Designing a helical minibinder for a Brevundimonas BLUF domain protein

This site on the BLUF domain-containing protein from Brevundimonas posed a problem of mixed chemistry. Nonpolar side chains lay among charges of both signs, so a binder had to cover greasy surface without burying unpaired polar groups. All structures and changes in binding described here were computed, and none was checked by experiment.

Target sequence: MLQSAVFLTRSPSGFAQSARWPALIDMRRDQARSLGLAGVAASVDDVIIYAMEGSPGALDGFLQLLGASPCETAPMQAWRQTVQFRIHRVLALSHPLLRPDETAVLQRAIDPGHPRYADIPPLLGAAALHWAMMPYRTPLQATTRLIVS

Starting binder sequence: MDELLKELKEESKEDMEDFKKDAKEFMKKLLKNFGPNNKELKEFIKKKFKENIEEMKEDYDELLKQ

Folding the sequences together gives this model.
Amino acid sequence: MLQSAVFLTRSPSGFAQSARWPALIDMRRDQARSLGLAGVAASVDDVIIYAMEGSPGALDGFLQLLGASPCETAPMQAWRQTVQFRIHRVLALSHPLLRPDETAVLQRAIDPGHPRYADIPPLLGAAALHWAMMPYRTPLQATTRLIVS
Amino acid sequence: MDELLKELKEESKEDMEDFKKDAKEFMKKLLKNFGPNNKELKEFIKKKFKENIEEMKEDYDELLKQ
Repeated sequence: MLQSAVFLTRSPSGFAQSARWPALIDMRRDQARSLGLAGVAASVDDVIIYAMEGSPGALDGFLQLLGASPCETAPMQAWRQTVQFRIHRVLALSHPLLRPDETAVLQRAIDPGHPRYADIPPLLGAAALHWAMMPYRTPLQATTRLIVS
Repeated sequence: MDELLKELKEESKEDMEDFKKDAKEFMKKLLKNFGPNNKELKEFIKKKFKENIEEMKEDYDELLKQ
């Protein structure tokens, strides 16, 4: 059974602009891969948003790992639903750099006064599309990424 | 030298078509999973698809100028 879930955690101010962000993302990518999960992570207003897809047990396991975070607090499963189609097929965890309009719609989706958590998976999926296409966007940039990694 | 540039151009065209196909399937699955009935969300996703296609075209055109 395939499910989509949204998890939220809180981070210290400025965390996503710090050297700790890439380290956290690398760890979460490895954890997602080990659990057979795929998804997207992003940071908005000191909230880290994970839109993940996979089996119910794997999603539960990921939430438990969020609870053991050294730098994230208040882990929350904000939303979960059975879905028909696996959307993310390649990377275990994409982490797009959000454009201003993407940040704005996500800010509204996580607003505790009027949350729209069910909108997060498609919003983050759409934002991740342009980052997932880096190998296609500029061959020079793609070559640089291969050399560095 | 011209042969290498031609190979890079052909690979870039194939990558662009693969991107279009993958992005189209991705968008279809998103809309089927999460809400054909949310017009605002649907228009946002369509806008992002168009922006990514246009950015890739610009990147491809810039490569060809080199």

The 66-residue binder met the target with two helices. Each trial made one or two substitutions in the template, the best design up to that point, and was judged against it. The starting binder was the first template.

Trial 1. L63I left predicted binding about the same. Leu63, late in the binder's second helix, had touched the target's Pro139, whereas isoleucine found no steady partner. That contact appeared dispensable, although a new salt bridge from binder Glu40 to target Arg116 may have offset its loss.

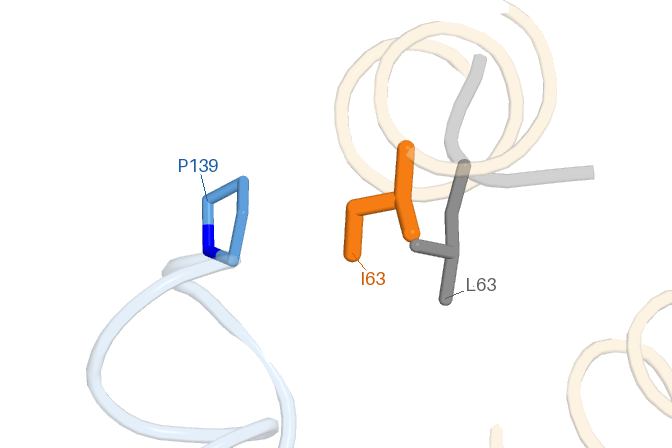
L63I near Pro139, with the old side chain in gray, the new one in orange and target residues in blue. Here and below, any dashes link polar atoms that lie close in one sampled model; the text goes by what most predictions agree on, which may be fewer bonds.

Trial 2. F26L made no appreciable difference to predicted binding. In the first helix, Phe26 had rested against target Ile87, His88, Gly125 and Leu129. Leucine kept Ile87 and reached Met133, suggesting that a smaller nonpolar group could serve here. The template was unchanged.

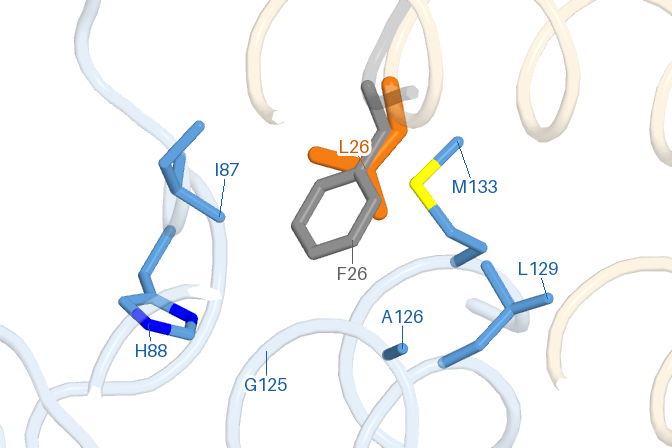
F26L with target Ile87, His88, Gly125, Leu129 and Met133.

Trial 3. K32E was predicted to weaken binding greatly. Lys32, near the end of the first helix, had lain against target Phe85, and the variant could not be placed reliably on the target. A negative charge may be unwelcome beside that aromatic ring, but the old contact alone did not explain so large a loss.

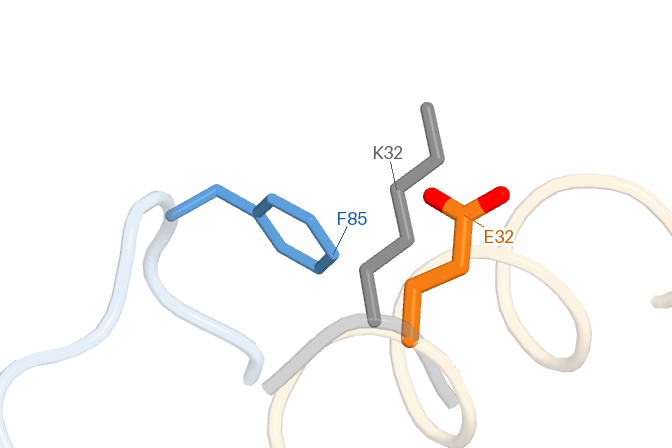
K32E beside target Phe85.

Trial 4. F26Q weakened predicted binding. Of the phenylalanine's target partners, glutamine retained only Leu129. The binder shifted, and its Phe34 lost touch with target Ser4 and Val83. A polar amide was probably a poor match for this largely nonpolar patch.

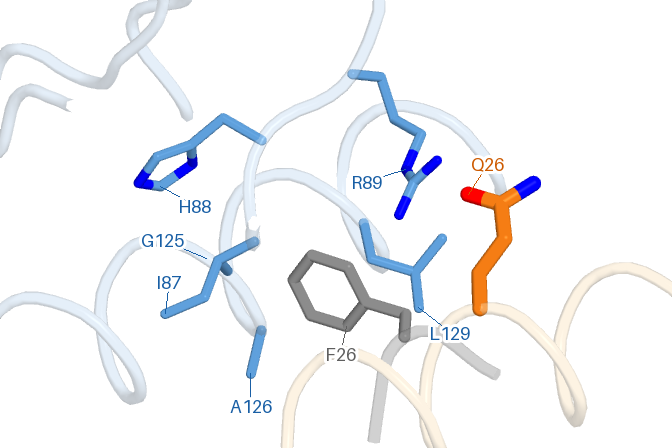
F26Q with target Ile87, His88, Gly125 and Leu129.

Trial 5. With F34L, predicted binding fell sharply and no dependable binding mode emerged. Phe34, at the end of the first helix, had nestled among target Ser4, Trp79, Val83, Pro121 and Pro122. Leucine may have lacked the reach and flat face that allow an aromatic ring to sit against prolines.

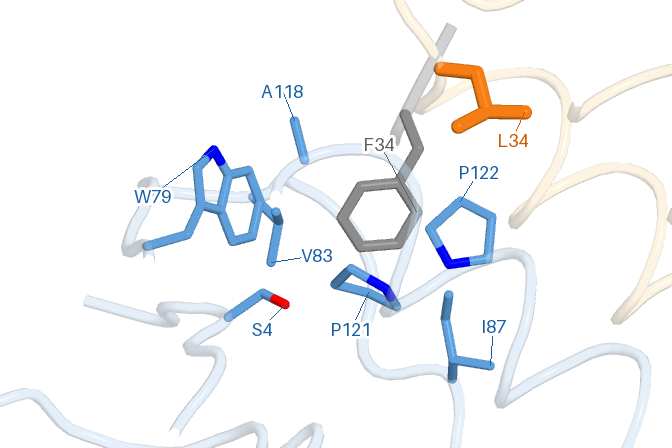
F34L laid onto the earlier design's pose, with target Ser4, Trp79, Val83, Pro121 and Pro122.

Trial 6. L30E and K48R together were predicted to weaken binding severely, leaving the binder's placement uncertain. Leu30 in the first helix had covered target Ile87 and Pro122, while Lys48 in the second had formed salt bridges with target Asp101 and Glu102. Burying a glutamate was a plausible cause, since arginine preserved the positive charge, but the two effects could not be separated.

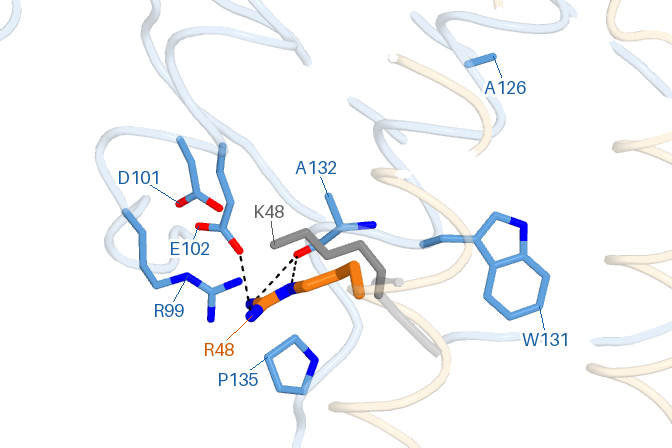
K48R with target Arg99, Asp101, Glu102 and Ala126.

Trial 7. Pairing K32N with N33M also brought a large drop in predicted binding, with no trustworthy model of the complex. Binder Lys32 and Asn33 had both touched target Phe85, and Asn33 had also met Val83 and hydrogen-bonded to the backbone of Gln84 and Phe85. Methionine's side chain could not replace those bonds, though the change at position 32 may have contributed too.

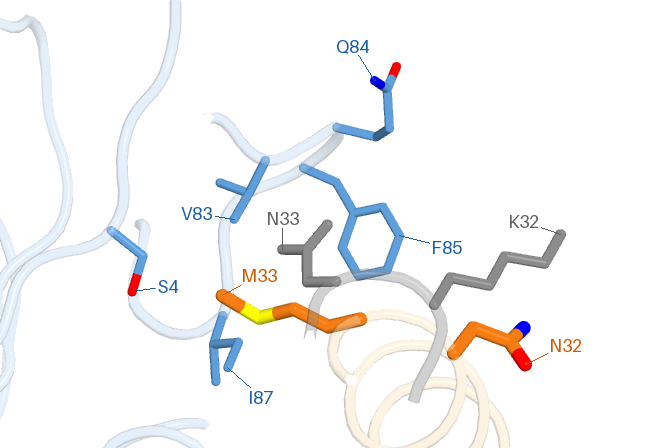
K32N and N33M with target Val83, Gln84 and Phe85.

Trial 8. L41E was predicted to weaken binding substantially, and the variant had no convincing docked position. Leu41, early in the second helix, had sat against target Pro122 and Leu123. A carboxylate there would probably have shed water without gaining a partner, and could have been repelled by the target's nearby Asp119.

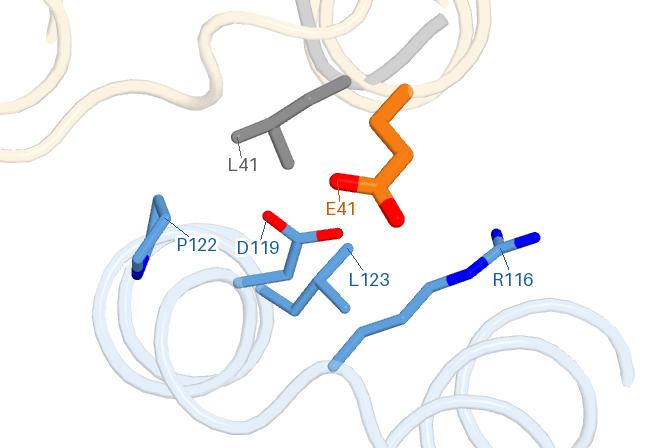
L41E laid onto the earlier design's pose, with target Asp119, Pro122 and Leu123.

Trial 9. F19G was predicted to strengthen binding. Phe19, midway along the first helix, had leaned on target Met133, whereas glycine only grazed Met133 and Tyr136. Binder Asp18 now met Tyr136, Asp22 hydrogen-bonded to it, and Leu8 reached target Thr143. Removing the ring apparently let the helix settle against the target, outweighing glycine's usual cost to helix stability. This variant became the template.

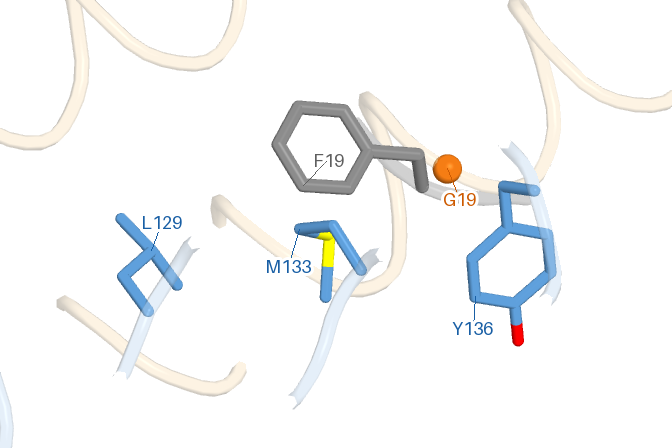
F19G with target Leu129, Met133 and Tyr136.

Trial 10. Predicted binding was essentially unchanged by L4Y. Near the binder's amino terminus, Leu4 had only brushed target Leu146, and tyrosine made no lasting contact. The position seemed too peripheral for a larger ring to help, and the substitution was not kept.

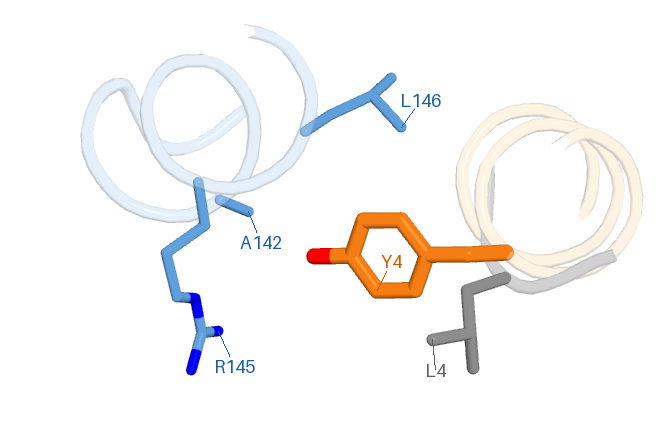
L4Y near target Ala142, Arg145 and Leu146.

Trial 11. N52S was predicted to weaken binding. Asn52 in the second helix had contacted target Leu129 and His130 and hydrogen-bonded to the His130 backbone. Serine scarcely reached either, and binder Asp22 lost its bond to target Tyr136. The short hydroxyl side chain may have supplied neither the original bond nor useful nonpolar contact.

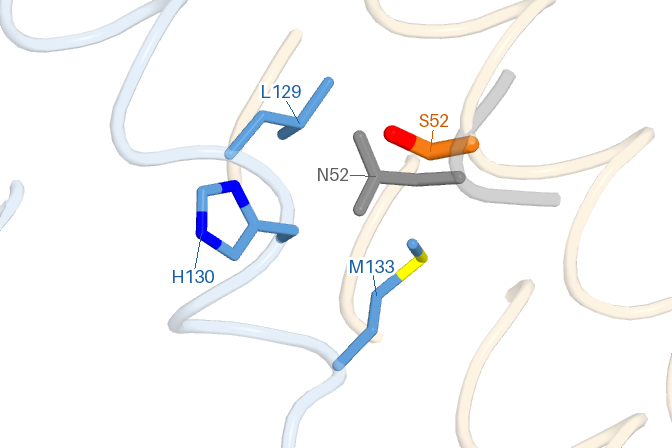
N52S with target Leu129, His130 and Met133.

Trial 12. I45L had little effect on predicted binding. Ile45 in the second helix had been in marginal contact with target Pro122 and Ala126, and leucine met Pro122 more fully. Elsewhere, binder Glu40 gained salt bridges while Phe44 and Phe49 lost nonpolar contacts, perhaps an even trade. The template stood.

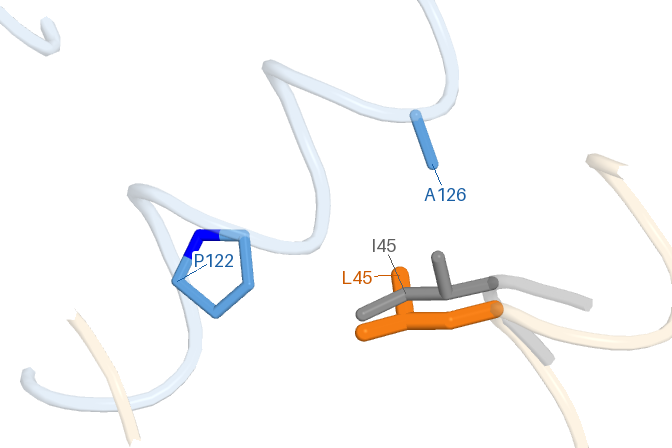
I45L with target Pro122 and Ala126.

Trial 13. The combination of D15T and N52A strengthened predicted binding. In the first helix, Thr15 lay against target Tyr136 as aspartate had, but without a charge. Ala52 kept contact with target Leu129 and gave up His130, so that hydrogen bond was not indispensable. Unlike serine, alanine is nonpolar and favors helices, which may have helped, but neither substitution could be credited alone. Both entered the template.

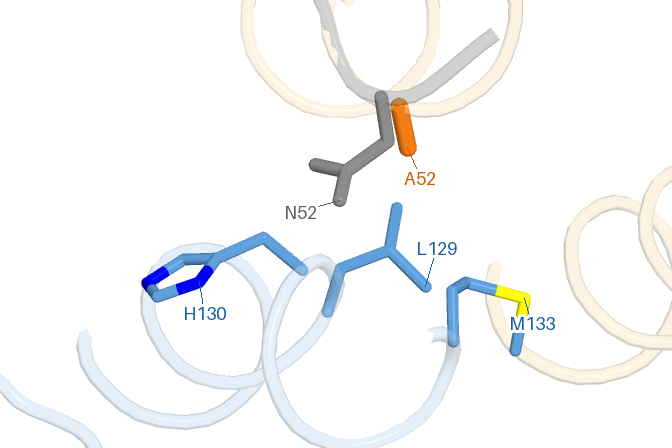
N52A with target Leu129, His130 and Met133.

Trial 14. K48N was predicted to weaken binding by a wide margin. Asparagine still touched target Ala126 but lost the lysine's salt bridges to Asp101 and Glu102. Relief from like-charge encounters, including that between binder Lys48 and target Arg99, did not compensate. The acidic pair appeared to need a long, positive partner.

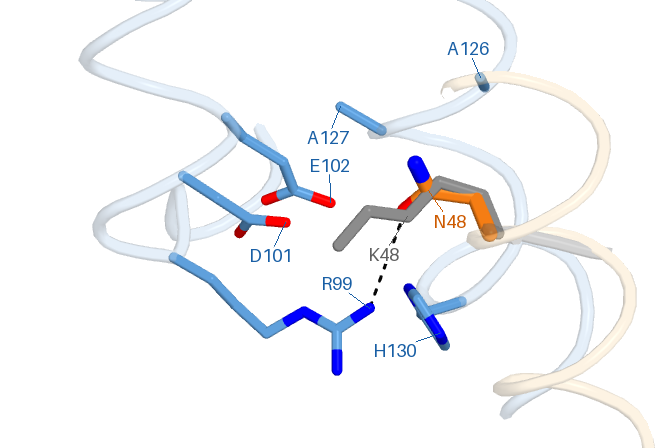
K48N with target Arg99, Asp101, Glu102 and Ala126.

Trial 15. F26Q together with N33Q left predicted binding roughly level, and the pair was not adopted. Gln26 again lost most of the ring's nonpolar contacts, keeping target Leu129, but this time hydrogen-bonded to the Ile87 backbone. Gln33 preserved the asparagine's bonds to the target backbone at Gln84 and Phe85. Since F26Q alone had been unfavorable in an earlier template, opposing effects may have canceled.

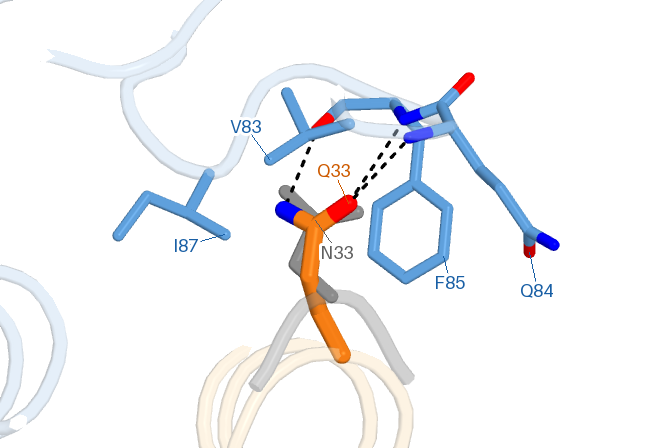
N33Q with target Val83, Gln84, Phe85 and Ile87.

Trial 16. G19E weakened predicted binding. Glutamate made only glancing contact with target Met133 and Pro135, while binder Thr15 and Asp18 lost contact with target Tyr136 and Asp22 lost its hydrogen bond to that residue. As with phenylalanine, a sizable side chain here seemed to hold the helix away from the tyrosine.

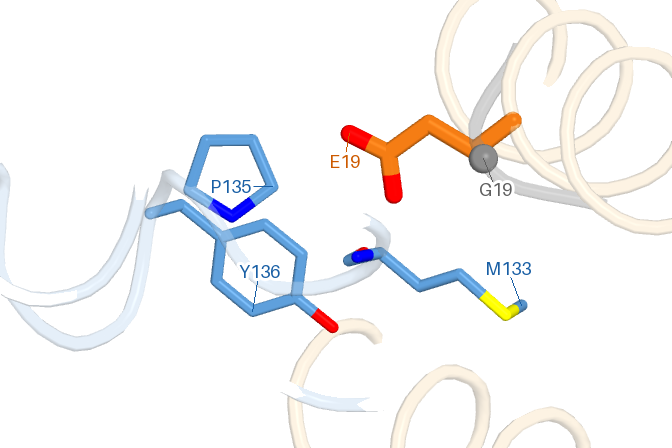
G19E with target Met133, Pro135 and Tyr136.

Trial 17. N33Q on its own was predicted to strengthen binding, and it joined the template. The longer amide kept the contacts with target Val83 and Phe85 and the backbone hydrogen bonds to Gln84 and Phe85. Binder Phe34 drew away from target Ser4, Trp79 and Val83, but binder Thr15, Asp22 and Asp59 gained contacts with target Leu140, Met133 and Gln141, respectively. The extra methylene may have allowed a better overall seating. This result also suggested that F26Q had masked the benefit in trial 15.

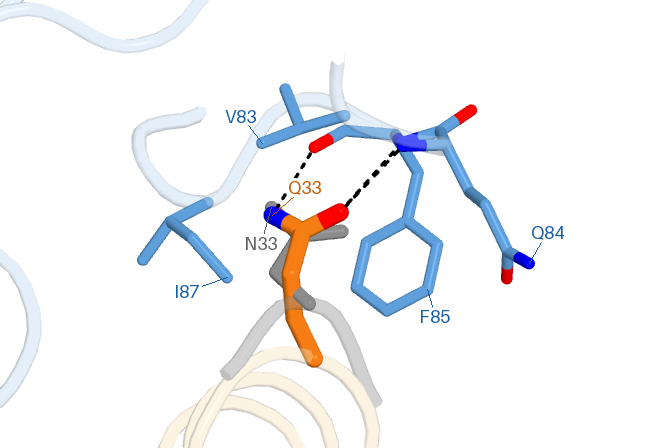
N33Q with target Val83, Gln84, Phe85 and Ile87.

Trial 18. E25K with K32V produced no clear change in predicted binding, and neither was carried forward. Binder position 25, in the first helix, had no steady target partner with either charge. Val32 touched target Phe85 as lysine had, and binder Lys29 gained a hydrogen bond to the target's Arg86 backbone. In this combination, position 32 did not need a positive charge.

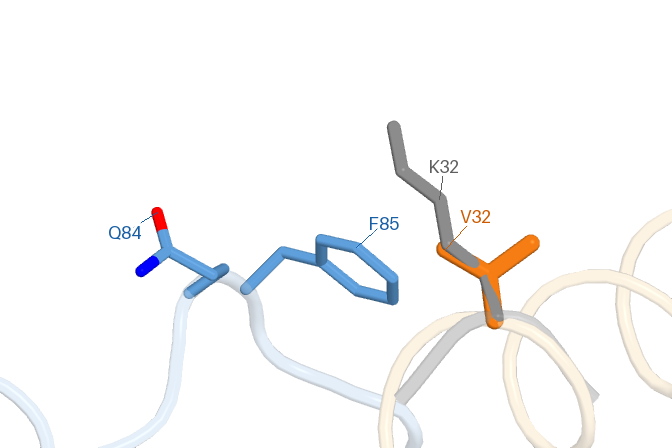
K32V with target Gln84 and Phe85.

The best design came from trial 17 and carried D15T, F19G, N33Q and N52A. It was predicted to bind far more strongly than the starting binder, and its interface was modelled with confidence.

Final binder sequence: MDELLKELKEESKETMEDGKKDAKEFMKKLLKQFGPNNKELKEFIKKKFKEAIEEMKEDYDELLKQ

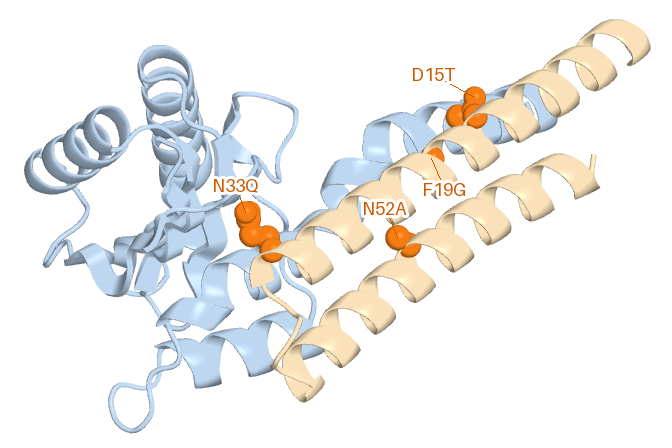
The final complex, with the target in pale blue, the binder in pale orange and side chains that differ from the start as orange spheres.

Overall, the predictions favored nonpolar binder residues over the target's Ile87, Pro121, Pro122, Leu123 and Leu129: an aromatic ring at position 34, phenylalanine or leucine at 26, and leucine at 41 and probably 30. They favored Lys48 opposite the target's Asp101 and Glu102, and an amide at 33, preferably glutamine, bonding to the target backbone at Gln84 and Phe85. Glycine at 19 appeared to leave room for neighboring binder residues to engage target Tyr136, while Thr15 and Ala52 were supported only as a pair. Binder positions 4, 45 and 63 tolerated the substitutions tried. The predictions argued against glutamate at 32 or 41 and possibly 30, glutamine at 26, leucine at 34, asparagine at 48, serine at 52, and bulk at 19.